# A nanobody interface with a bacterial NifB/NifX-related protein

The target was a bacterial nitrogenase molybdenum-iron cofactor biosynthesis protein, NifB/NifX-related.

Target sequence: MKIAIPLVHGKLSQHFGHCEEFVLLEIGADNKSIAGKSLHQPPAHEPGVLPRWLGELGADVIIAGGMGRRAQDLFTDNGIKVVVGAAAEAPEKLVTDYLQNTLVVGENYCDH

Starting nanobody, numbered sequentially along the chain: QVQLVETGGGLVQPGGSLRLSCTASGFTSSIYKETWYRQAPGKQRELVAVIWILGGDTNYTDSVRGRFTISRDNTKNMVYLQMNSLKPEDTAVYYCNVNRSDSWGQGTQVTVSS

Computed backbone of the complex, before any changes:
Amino acid sequence: MKIAIPLVHGKLSQHFGHCEEFVLLEIGADNKSIAGKSLHQPPAHEPGVLPRWLGELGADVIIAGGMGRRAQDLFTDNGIKVVVGAAAEAPEKLVTDYLQNTLVVGENYCDH
Amino acid sequence: QVQLVETGGGLVQPGGSLRLSCTASGFTSSIYKETWYRQAPGKQRELVAVIWILGGDTNYTDSVRGRFTISRDNTKNMVYLQMNSLKPEDTAVYYCNVNRSDSWGQGTQVTVSS
């Protein structure tokens, strides 16, 4: 399992389309621990490009601050679960909380 | 290594229902998601529905939302796709997959025609 997080200055970017890079955290076979980390420069952001690109990298989950419904549907079509409303935290903390089912999320200012 | 077997396809009239089943065997890592795909003639394989083992969350491509239901029997390692209100555009070969496996079954044909 791989979890993608958009980053700005090493923390979650509030909008997935306005980030410096993406981190992919590879999860161990037990589905409980972080086994690896890779940093990726996103392609030019156009409709559908990021979801396809992350799907090709094998991302299974994206954790983001805000995301519109159309974008969420495009991630779904690429087999990527969308978690919205996450705070600007370090990616390792967000992923650890997600795996423990303790990740606290706020409101998504974009539509569902 | 991984073996996937899809069953339950058939010929139905528009508005009809079918229930697809998938069995997975030979899997060596923990299953964290299961997915139904479909491929119509001359088209690319597309995602239909996904179920996440952690939390039991489900999601669907927009064209089937409200008509199809993915579910899992954890005791049998079986995943199902209940298809209701079938339309001619649902005609395709349906495939299941576990995680992001490179292994594919033969699929099961669904044909919706009057």
């Amino acid at each position: 399992m791989k979890i993608a997080i958009p980053l700005v200055h090493g923390k979650l970017s509030q909008h997935f389309g306005h980030c410096e890079e993406f981190v992919l955290l590879e999860i161990g076979a037990d589905n409980k621990s972080i086994a690896g980390k890779s940093l990726h420069q996103p392609p030019a952001h156009e409709p559908g490009v990021l979801p396809r690109w992350l799907g090709e990298l094998g991302a299974d989950v994206i954790i983001a601050g805000g995301m519109g419904r159309r974008a969420q549907d495009l991630f779904t079509d690429n087999g990527i679960k969308v978690v919205v409303g996450a705070a600007a935290e370090a990616p390792e903390k967000l992923v650890t909380d997600y795996l423990q089912n303790t990740l606290v999320v706020g409101e998504n200012y974009c539509d569902h | 290594q991984v073996q996937l077997v899809e069953t339950g396809g058939g010929l139905v009239q528009p508005g009809g229902s079918l229930r697809l089943s998938c069995t997975a065997s030979g899997f060596t890592s923990s299953i964290y998601k299961e997915t139904w795909y479909r491929q119509a003639p001359g088209k690319q394989r597309e995602l239909v529905a996904v179920i996440w083992i952690l939390g039991g969350d489900t999601n669907y491509t927009d064209s089937v939302r409200g008509r199809f239901t993915i579910s899992r029997d954890n005791t049998k390692n079986m995943v199902y796709l209940q298809m209701n209100s079938l339309k001619p555009e649902d005609t395709a070969v349906y495939y299941c997959n576990v995680n992001r496996s490179d292994s594919w079954g033969q699929g099961t044909q669904v044909t919706v025609s009057s």

None of these binders was made or assayed, so every structure and binding effect described here is a prediction.

## The target's Asp60 and Lys81

The first design changed the binder's Ser30 to Tyr in CDR1 and Arg100 to Tyr in CDR3. Computed binding went down sharply, and no reliable pose emerged. Ser30 had hydrogen-bonded to the backbone of target Ala29. Arg100 had packed on target Gly58, formed a salt bridge with Asp60 and hydrogen-bonded to the backbone of Ala59, Asn78 and Gly79, a network that neutral tyrosine probably could not reproduce.

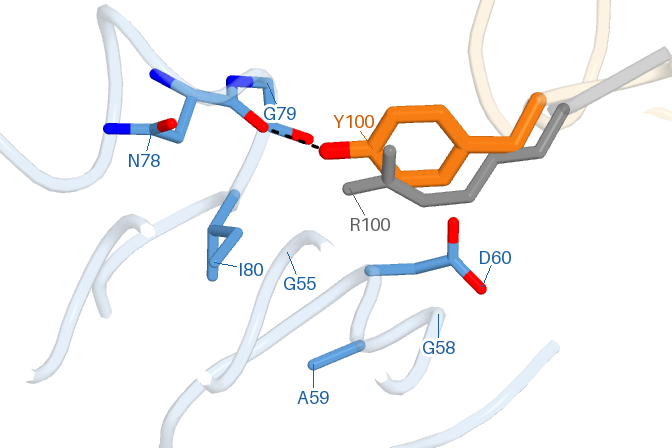
Arg100 to Tyr near target Gly58, Ala59, Asp60, Asn78 and Gly79, with the old side chain gray, the new one orange and target residues blue. The close-ups each come from a single predicted structure, whose polar contacts are dashed; a bond that most other predictions lack is treated as absent in the text.

Changing the binder's Gly55 to Asp and Gly56 to Asn, both in CDR2, gave a design that ranked better. Neither glycine had made steady contact, nor did Asn56, but Asp55 formed a salt bridge with target Lys81. That charge pairing plausibly outweighed the binder's Trp52 losing its packing on target Val61. Both substitutions entered the baseline.

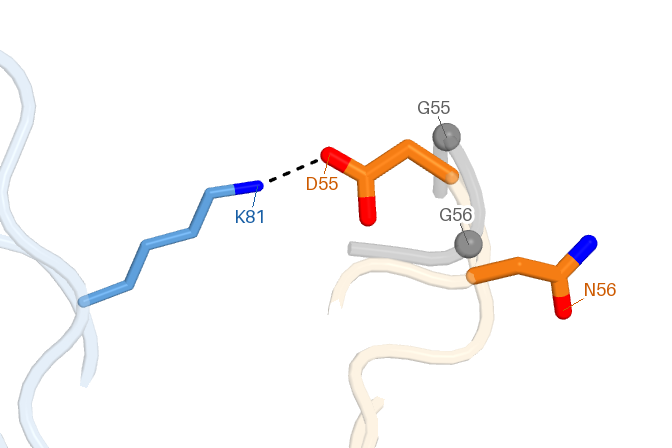
Gly55 to Asp and Gly56 to Asn, with target Lys81.

With Lys33 to Asp in CDR1 and Asp55 to Glu, the design ranked far worse and could not be placed confidently. Lys33 had paired with target Asp60 and hydrogen-bonded to the Gly79 backbone. Putting an acid opposite an acid seemed a likelier cause than lengthening the Lys81 partner at position 55.

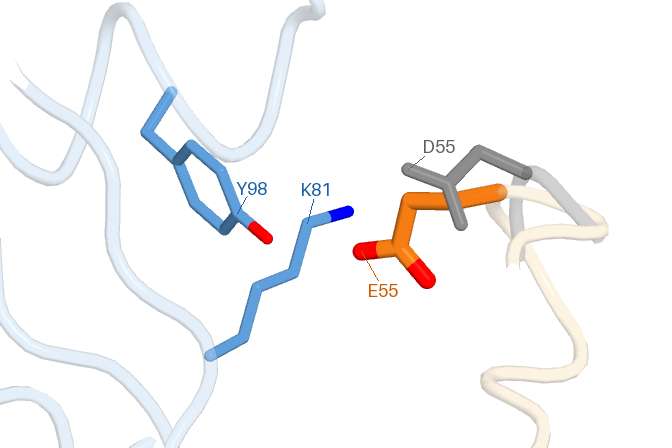
Asp55 to Glu, laid onto the earlier pose, with target Lys81 and Tyr98.

Asp55 to Gly together with Arg100 to Ile sent computed binding steeply down, leaving no dependable pose. Glycine removed an acid that had paired with target Lys81, but the starting design had docked without it. Suspicion therefore fell on isoleucine, whose side chain offers neither a charge for target Asp60 nor donors for the surrounding backbone.

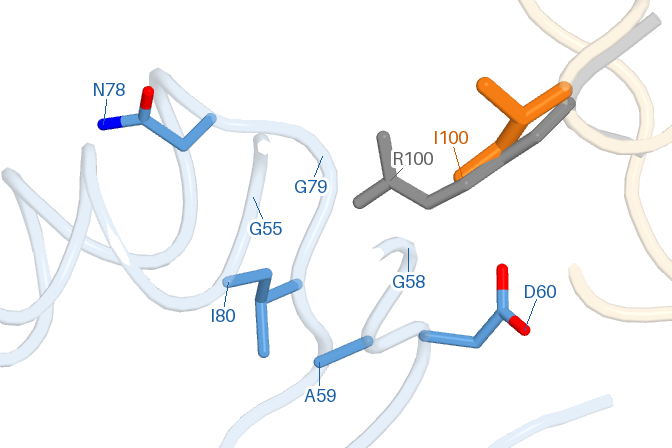
Arg100 to Ile, with target Gly58, Ala59, Asp60, Asn78 and Gly79.

## Around the binder's Tyr32 and Trp52

The next design combined Tyr32 to Leu in CDR1 with Trp52 to Gln in CDR2, and it ranked much worse. Tyr32 had packed on target Met1 and Asp60 and hydrogen-bonded to the latter, while Trp52 had lain against Asp60 and Lys81. The docking became uncertain, perhaps because both flat aromatic surfaces went at once.

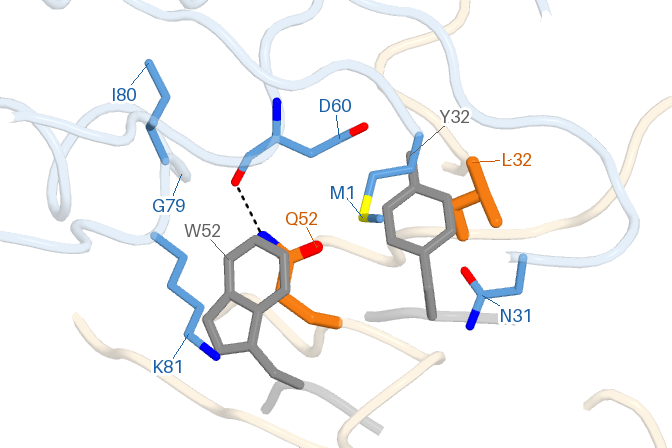
Trp52 to Gln and Tyr32 to Leu, with target Met1, Asp60 and Lys81.

Tyr32 to Gly, paired with Leu54 to Ile in CDR2, also brought computed binding far down, with no trustworthy pose. Leu54 had only grazed target Asn31, and isoleucine is a similar residue. Stripping away the ring and hydroxyl that had met target Met1 and Asp60 was probably the greater loss.

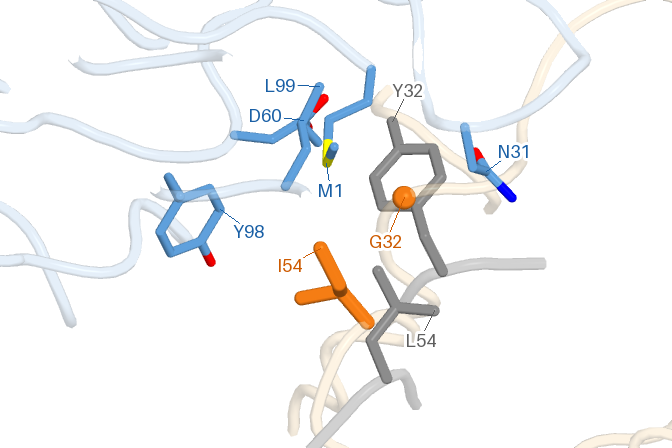
Tyr32 to Gly and Leu54 to Ile, with target Met1, Asn31, Asp60 and Tyr98.

A design carrying Tyr32 to Lys and Trp52 to Glu ranked far worse. Lysine might in principle have paired with target Asp60, and glutamate with Lys81, but no convincing complex formed. Complementary charges apparently could not replace the packing of the two rings.

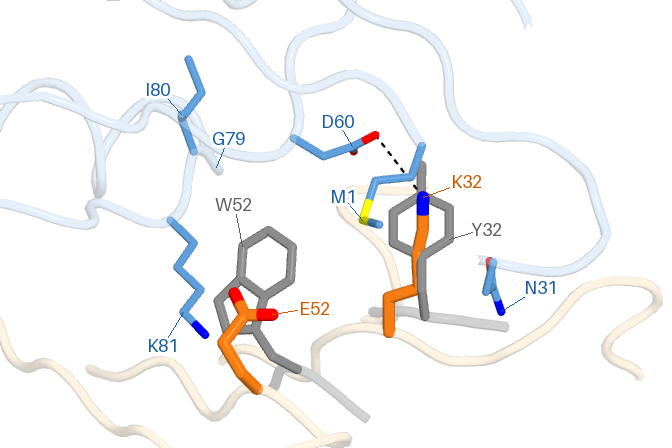
Tyr32 to Lys and Trp52 to Glu, with target Met1, Asp60 and Lys81.

Trp52 to His with Leu54 to Met left computed binding about level, and the baseline stood. The smaller ring still packed on target Lys81 but no longer on Asp60, and the binder's Asp57 lost its salt bridge to Lys81. Met54 reached target Tyr98, so new hydrophobic contact may have offset those losses.

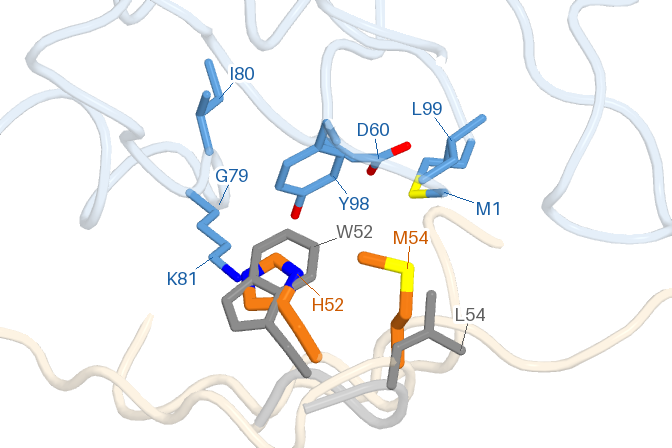
Trp52 to His and Leu54 to Met, with target Asp60, Lys81 and Tyr98.

Computed binding went down heavily with Tyr32 to Pro and Asp55 to Lys. Proline still packed on target Met1 and Asp60 but lacked tyrosine's hydrogen bond. Lys55 gave up the salt bridge to target Lys81, instead packing on Tyr98 and hydrogen-bonding to its backbone and to Asn101, while Trp52 gained contact with target Ile80. The missing hydroxyl or a positive charge near Lys81 could have outweighed these gains.

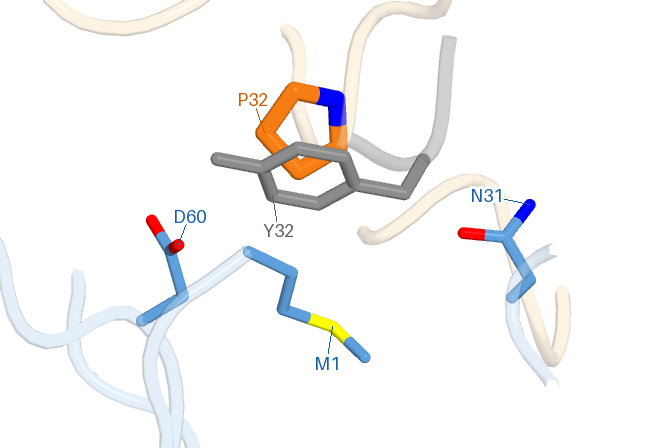
Tyr32 to Pro, with target Met1, Asn31 and Asp60.

When Tyr32 to Arg was combined with Asn59 to Ser in CDR2, the design ranked far worse. Arg32 kept contact with target Met1 and formed a salt bridge with Asp60, though it no longer packed there, and Arg100 came off target Gly58. Ser59 only brushed target Thr76, where asparagine had packed and hydrogen-bonded. With Lys33 and Arg100 already at Asp60, another cation may have been worth less than a ring.

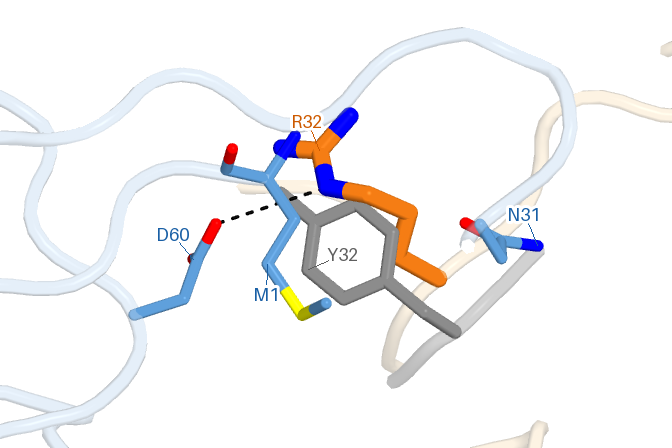
Tyr32 to Arg, with target Met1, Asn31 and Asp60.

Tyr32 to Thr and Lys33 to Gly produced a large drop in computed binding. The pose shifted: Thr32 took over the hydrogen bond to the target's Gly79 backbone, and Gly33 made no steady contact. Trp52 left target Asp60 and, with the binder's Val50, packed on Thr76, which Asn59 released. The binder's Tyr37 hydrogen-bonded to target Asp77. The original pair had probably helped hold the nanobody in register at Asp60.

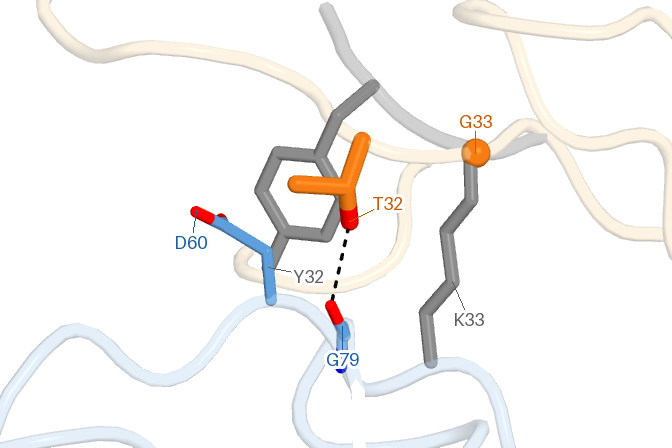
Tyr32 to Thr and Lys33 to Gly, with the old binder laid onto the new pose beside target Asp60 and Gly79.

The design with Trp52 to Glu and Asn59 to Gln ranked worse. Both new side chains packed on target Lys81, but Glu52 made no salt bridge, and their predecessors' contacts with Asp60 and Thr76 were gone. This design kept Tyr32 and fell less than the earlier one with Glu52, which suggested that the tyrosine mattered.

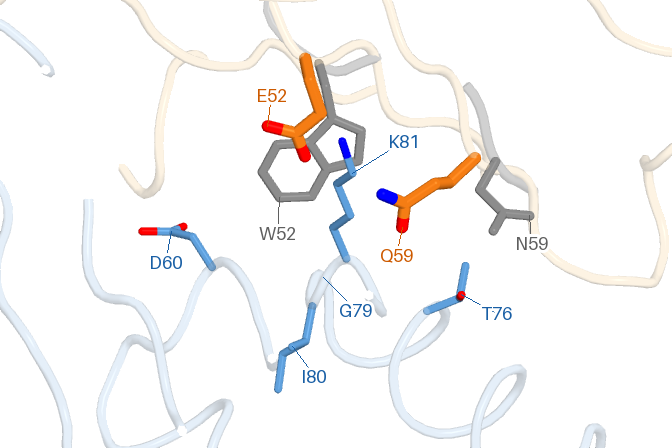
Trp52 to Glu and Asn59 to Gln, with target Asp60, Thr76 and Lys81.

## CDR3 and the target's Gly58 and Gly79 loops

Ser30 to Arg with Arg100 to Tyr took computed binding far down, and the pose was unresolved. Ser30's bond to the target's Ala29 backbone and Arg100's network around Asp60 had both been at stake. Tyr100 had now given this result with two different residues at position 30, pointing to CDR3, although Ser30 was never changed alone.

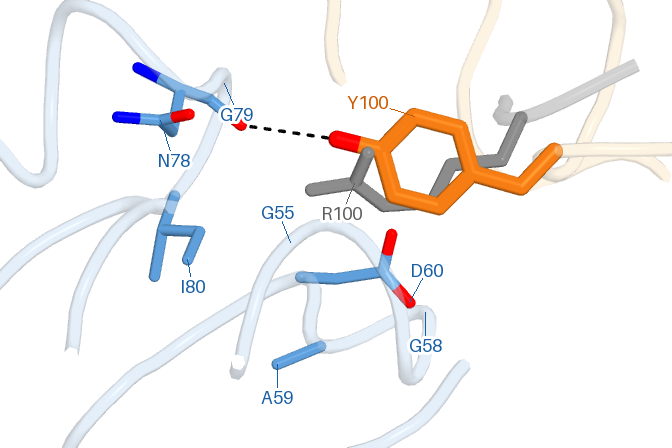
Arg100 to Tyr, with target Gly58, Ala59, Asp60, Asn78 and Gly79.

Leu54 to Phe and Arg100 to Pro ranked worse than the baseline. Proline made no steady contact, forfeiting all of arginine's interactions, whereas Phe54 packed on target Met1 and Tyr98, which leucine had not done. That packing may explain why the decline was milder than in other designs lacking Arg100.

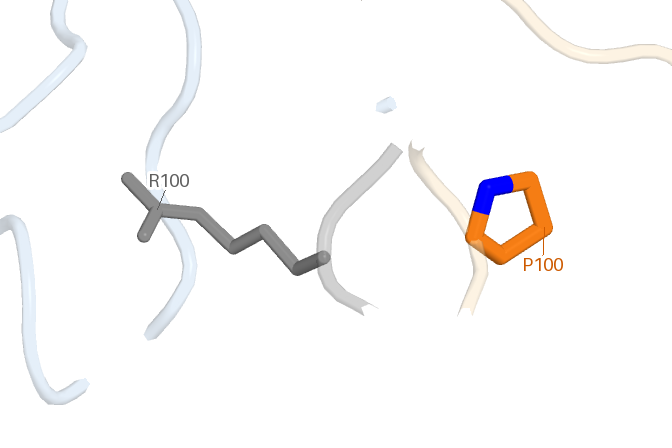
Arg100 to Pro, with the old binder laid onto the new pose and no target residue close enough to draw.

For Lys33 to His plus Arg100 to Glu, computed binding went down drastically and no credible pose remained. Both salt-bridge partners of target Asp60 were replaced, one by a mostly neutral ring and the other by an acid. Glutamate would be expected to repel Asp60 and could not donate hydrogen bonds to the nearby backbone carbonyls.

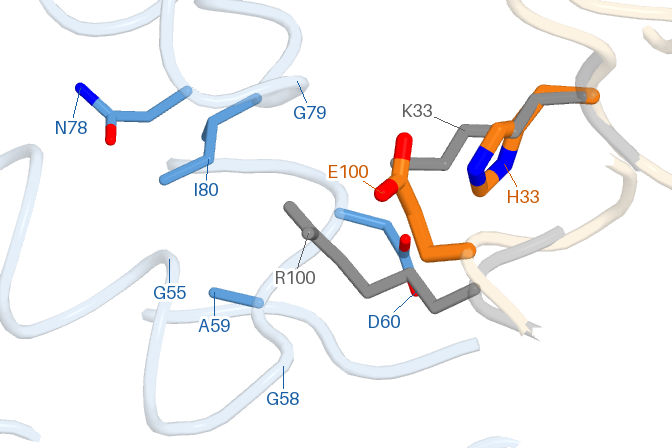
Arg100 to Glu and Lys33 to His, laid onto the earlier pose, with target Ala59, Asp60, Asn78 and Gly79.

## CDR2 along the target's Thr76, Lys81 and Tyr98

Asp57 to Thr and Asn59 to Glu ranked about the same as the baseline and were not kept. Thr57 traded packing and a salt bridge with target Lys81 for a hydrogen bond, and Glu59 packed on Thr76 without asparagine's hydrogen bond. CDR1 possibly compensated: Ser29 packed on target Ala29, Ser30 made a backbone-to-backbone bond with it, and Tyr32 reached target Asn31.

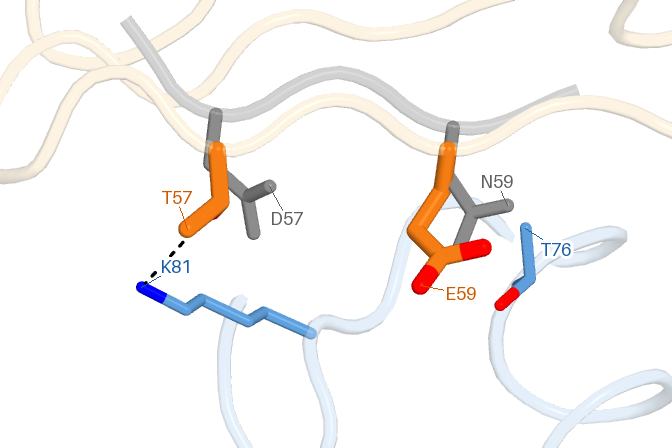
Asn59 to Glu and Asp57 to Thr, with target Thr76 and Lys81.

With Ile53 to Leu and Asn59 to Gly, computed binding went up. Neither residue at position 53 made steady contact, and glycine scarcely met target Thr76, so the direct contacts did not explain the gain. The loop may have settled differently, since Trp52 now packed on target Ile80 and Leu54 on Tyr98, although Asp57 stopped packing on Lys81. This design became the baseline.

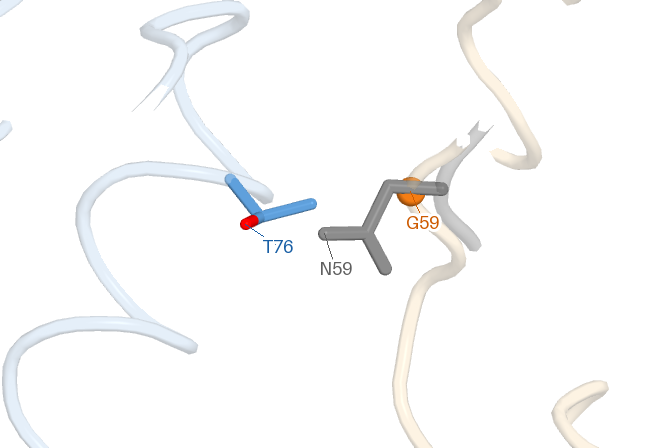
Asn59 to Gly, with target Thr76.

Leu54 to Ile with Asp55 to Phe ranked better and was carried forward. Ile54 only skimmed target Met1, Asn31, Tyr98 and Leu99, while Phe55 took up the packing on Tyr98 and added Asn101, in place of aspartate's salt bridge with Lys81. Asp57 packed on Lys81 again, and Trp52 gained a hydrogen bond to the target's Asp60 backbone. With Asp57 still pairing with the lysine, an aromatic ring was plausibly more useful here than a second acid.

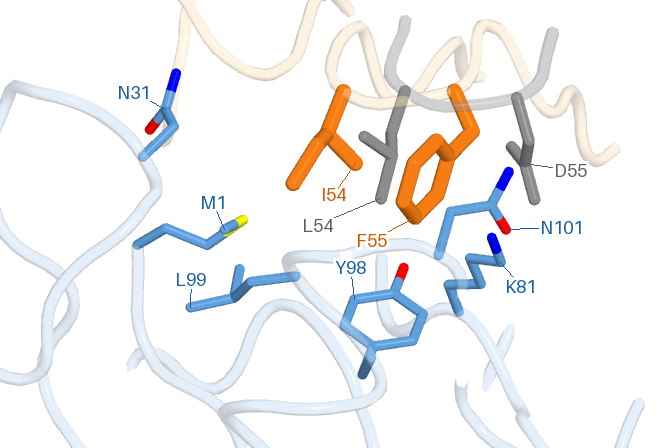
Asp55 to Phe and Leu54 to Ile, with target Met1, Lys81, Tyr98 and Asn101.

## What the target wants from a binder

That design was the best overall, ranking far better than the start, with a confidently predicted interface. Its Leu53, Ile54, Phe55, Asn56 and Gly59 all lay in CDR2.

Final sequence: QVQLVETGGGLVQPGGSLRLSCTASGFTSSIYKETWYRQAPGKQRELVAVIWLIFNDTGYTDSVRGRFTISRDNTKNMVYLQMNSLKPEDTAVYYCNVNRSDSWGQGTQVTVSS

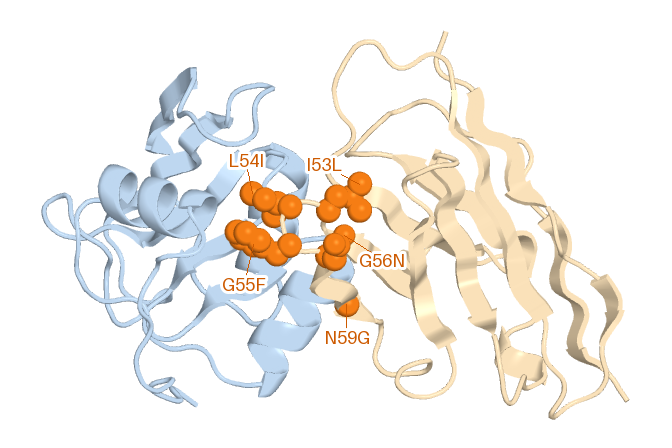
The whole final complex, with the target pale blue, the binder pale orange and side chains that differ from the start as orange spheres.

Substitutions always came in pairs, so individual roles are inferred. The predictions favor surrounding target Asp60 with the binder's Tyr32, for packing and a hydrogen bond, and with Lys33 and Arg100, for positive charge and donors to the neighboring backbone. Every design that changed one of these three ranked worse, usually by a wide margin.

In CDR2, they favor a ring at position 52 against target Gly79, Ile80 and Lys81, with tryptophan in the best design and histidine tolerated alongside Met54. Lys81 appears to suit an acid or hydrogen-bonding partner at binder position 57, and target Tyr98 a hydrophobic side chain from position 54 or 55, such as Phe55. The binder's Asn59 and its bond to target Thr76 appear dispensable. At the periphery, binder Ser30 met target Ala29, Leu47 and Thr61 met Asp77, and Arg65 paired with Asp73. The like-charge approaches of binder Asp62 to target Asp73 and binder Arg65 to target Arg69 went untested.

The predictions argue against acids facing Asp60, against trading the rings at positions 32 and 52 for small or charged side chains, and against giving up Arg100 for packing elsewhere.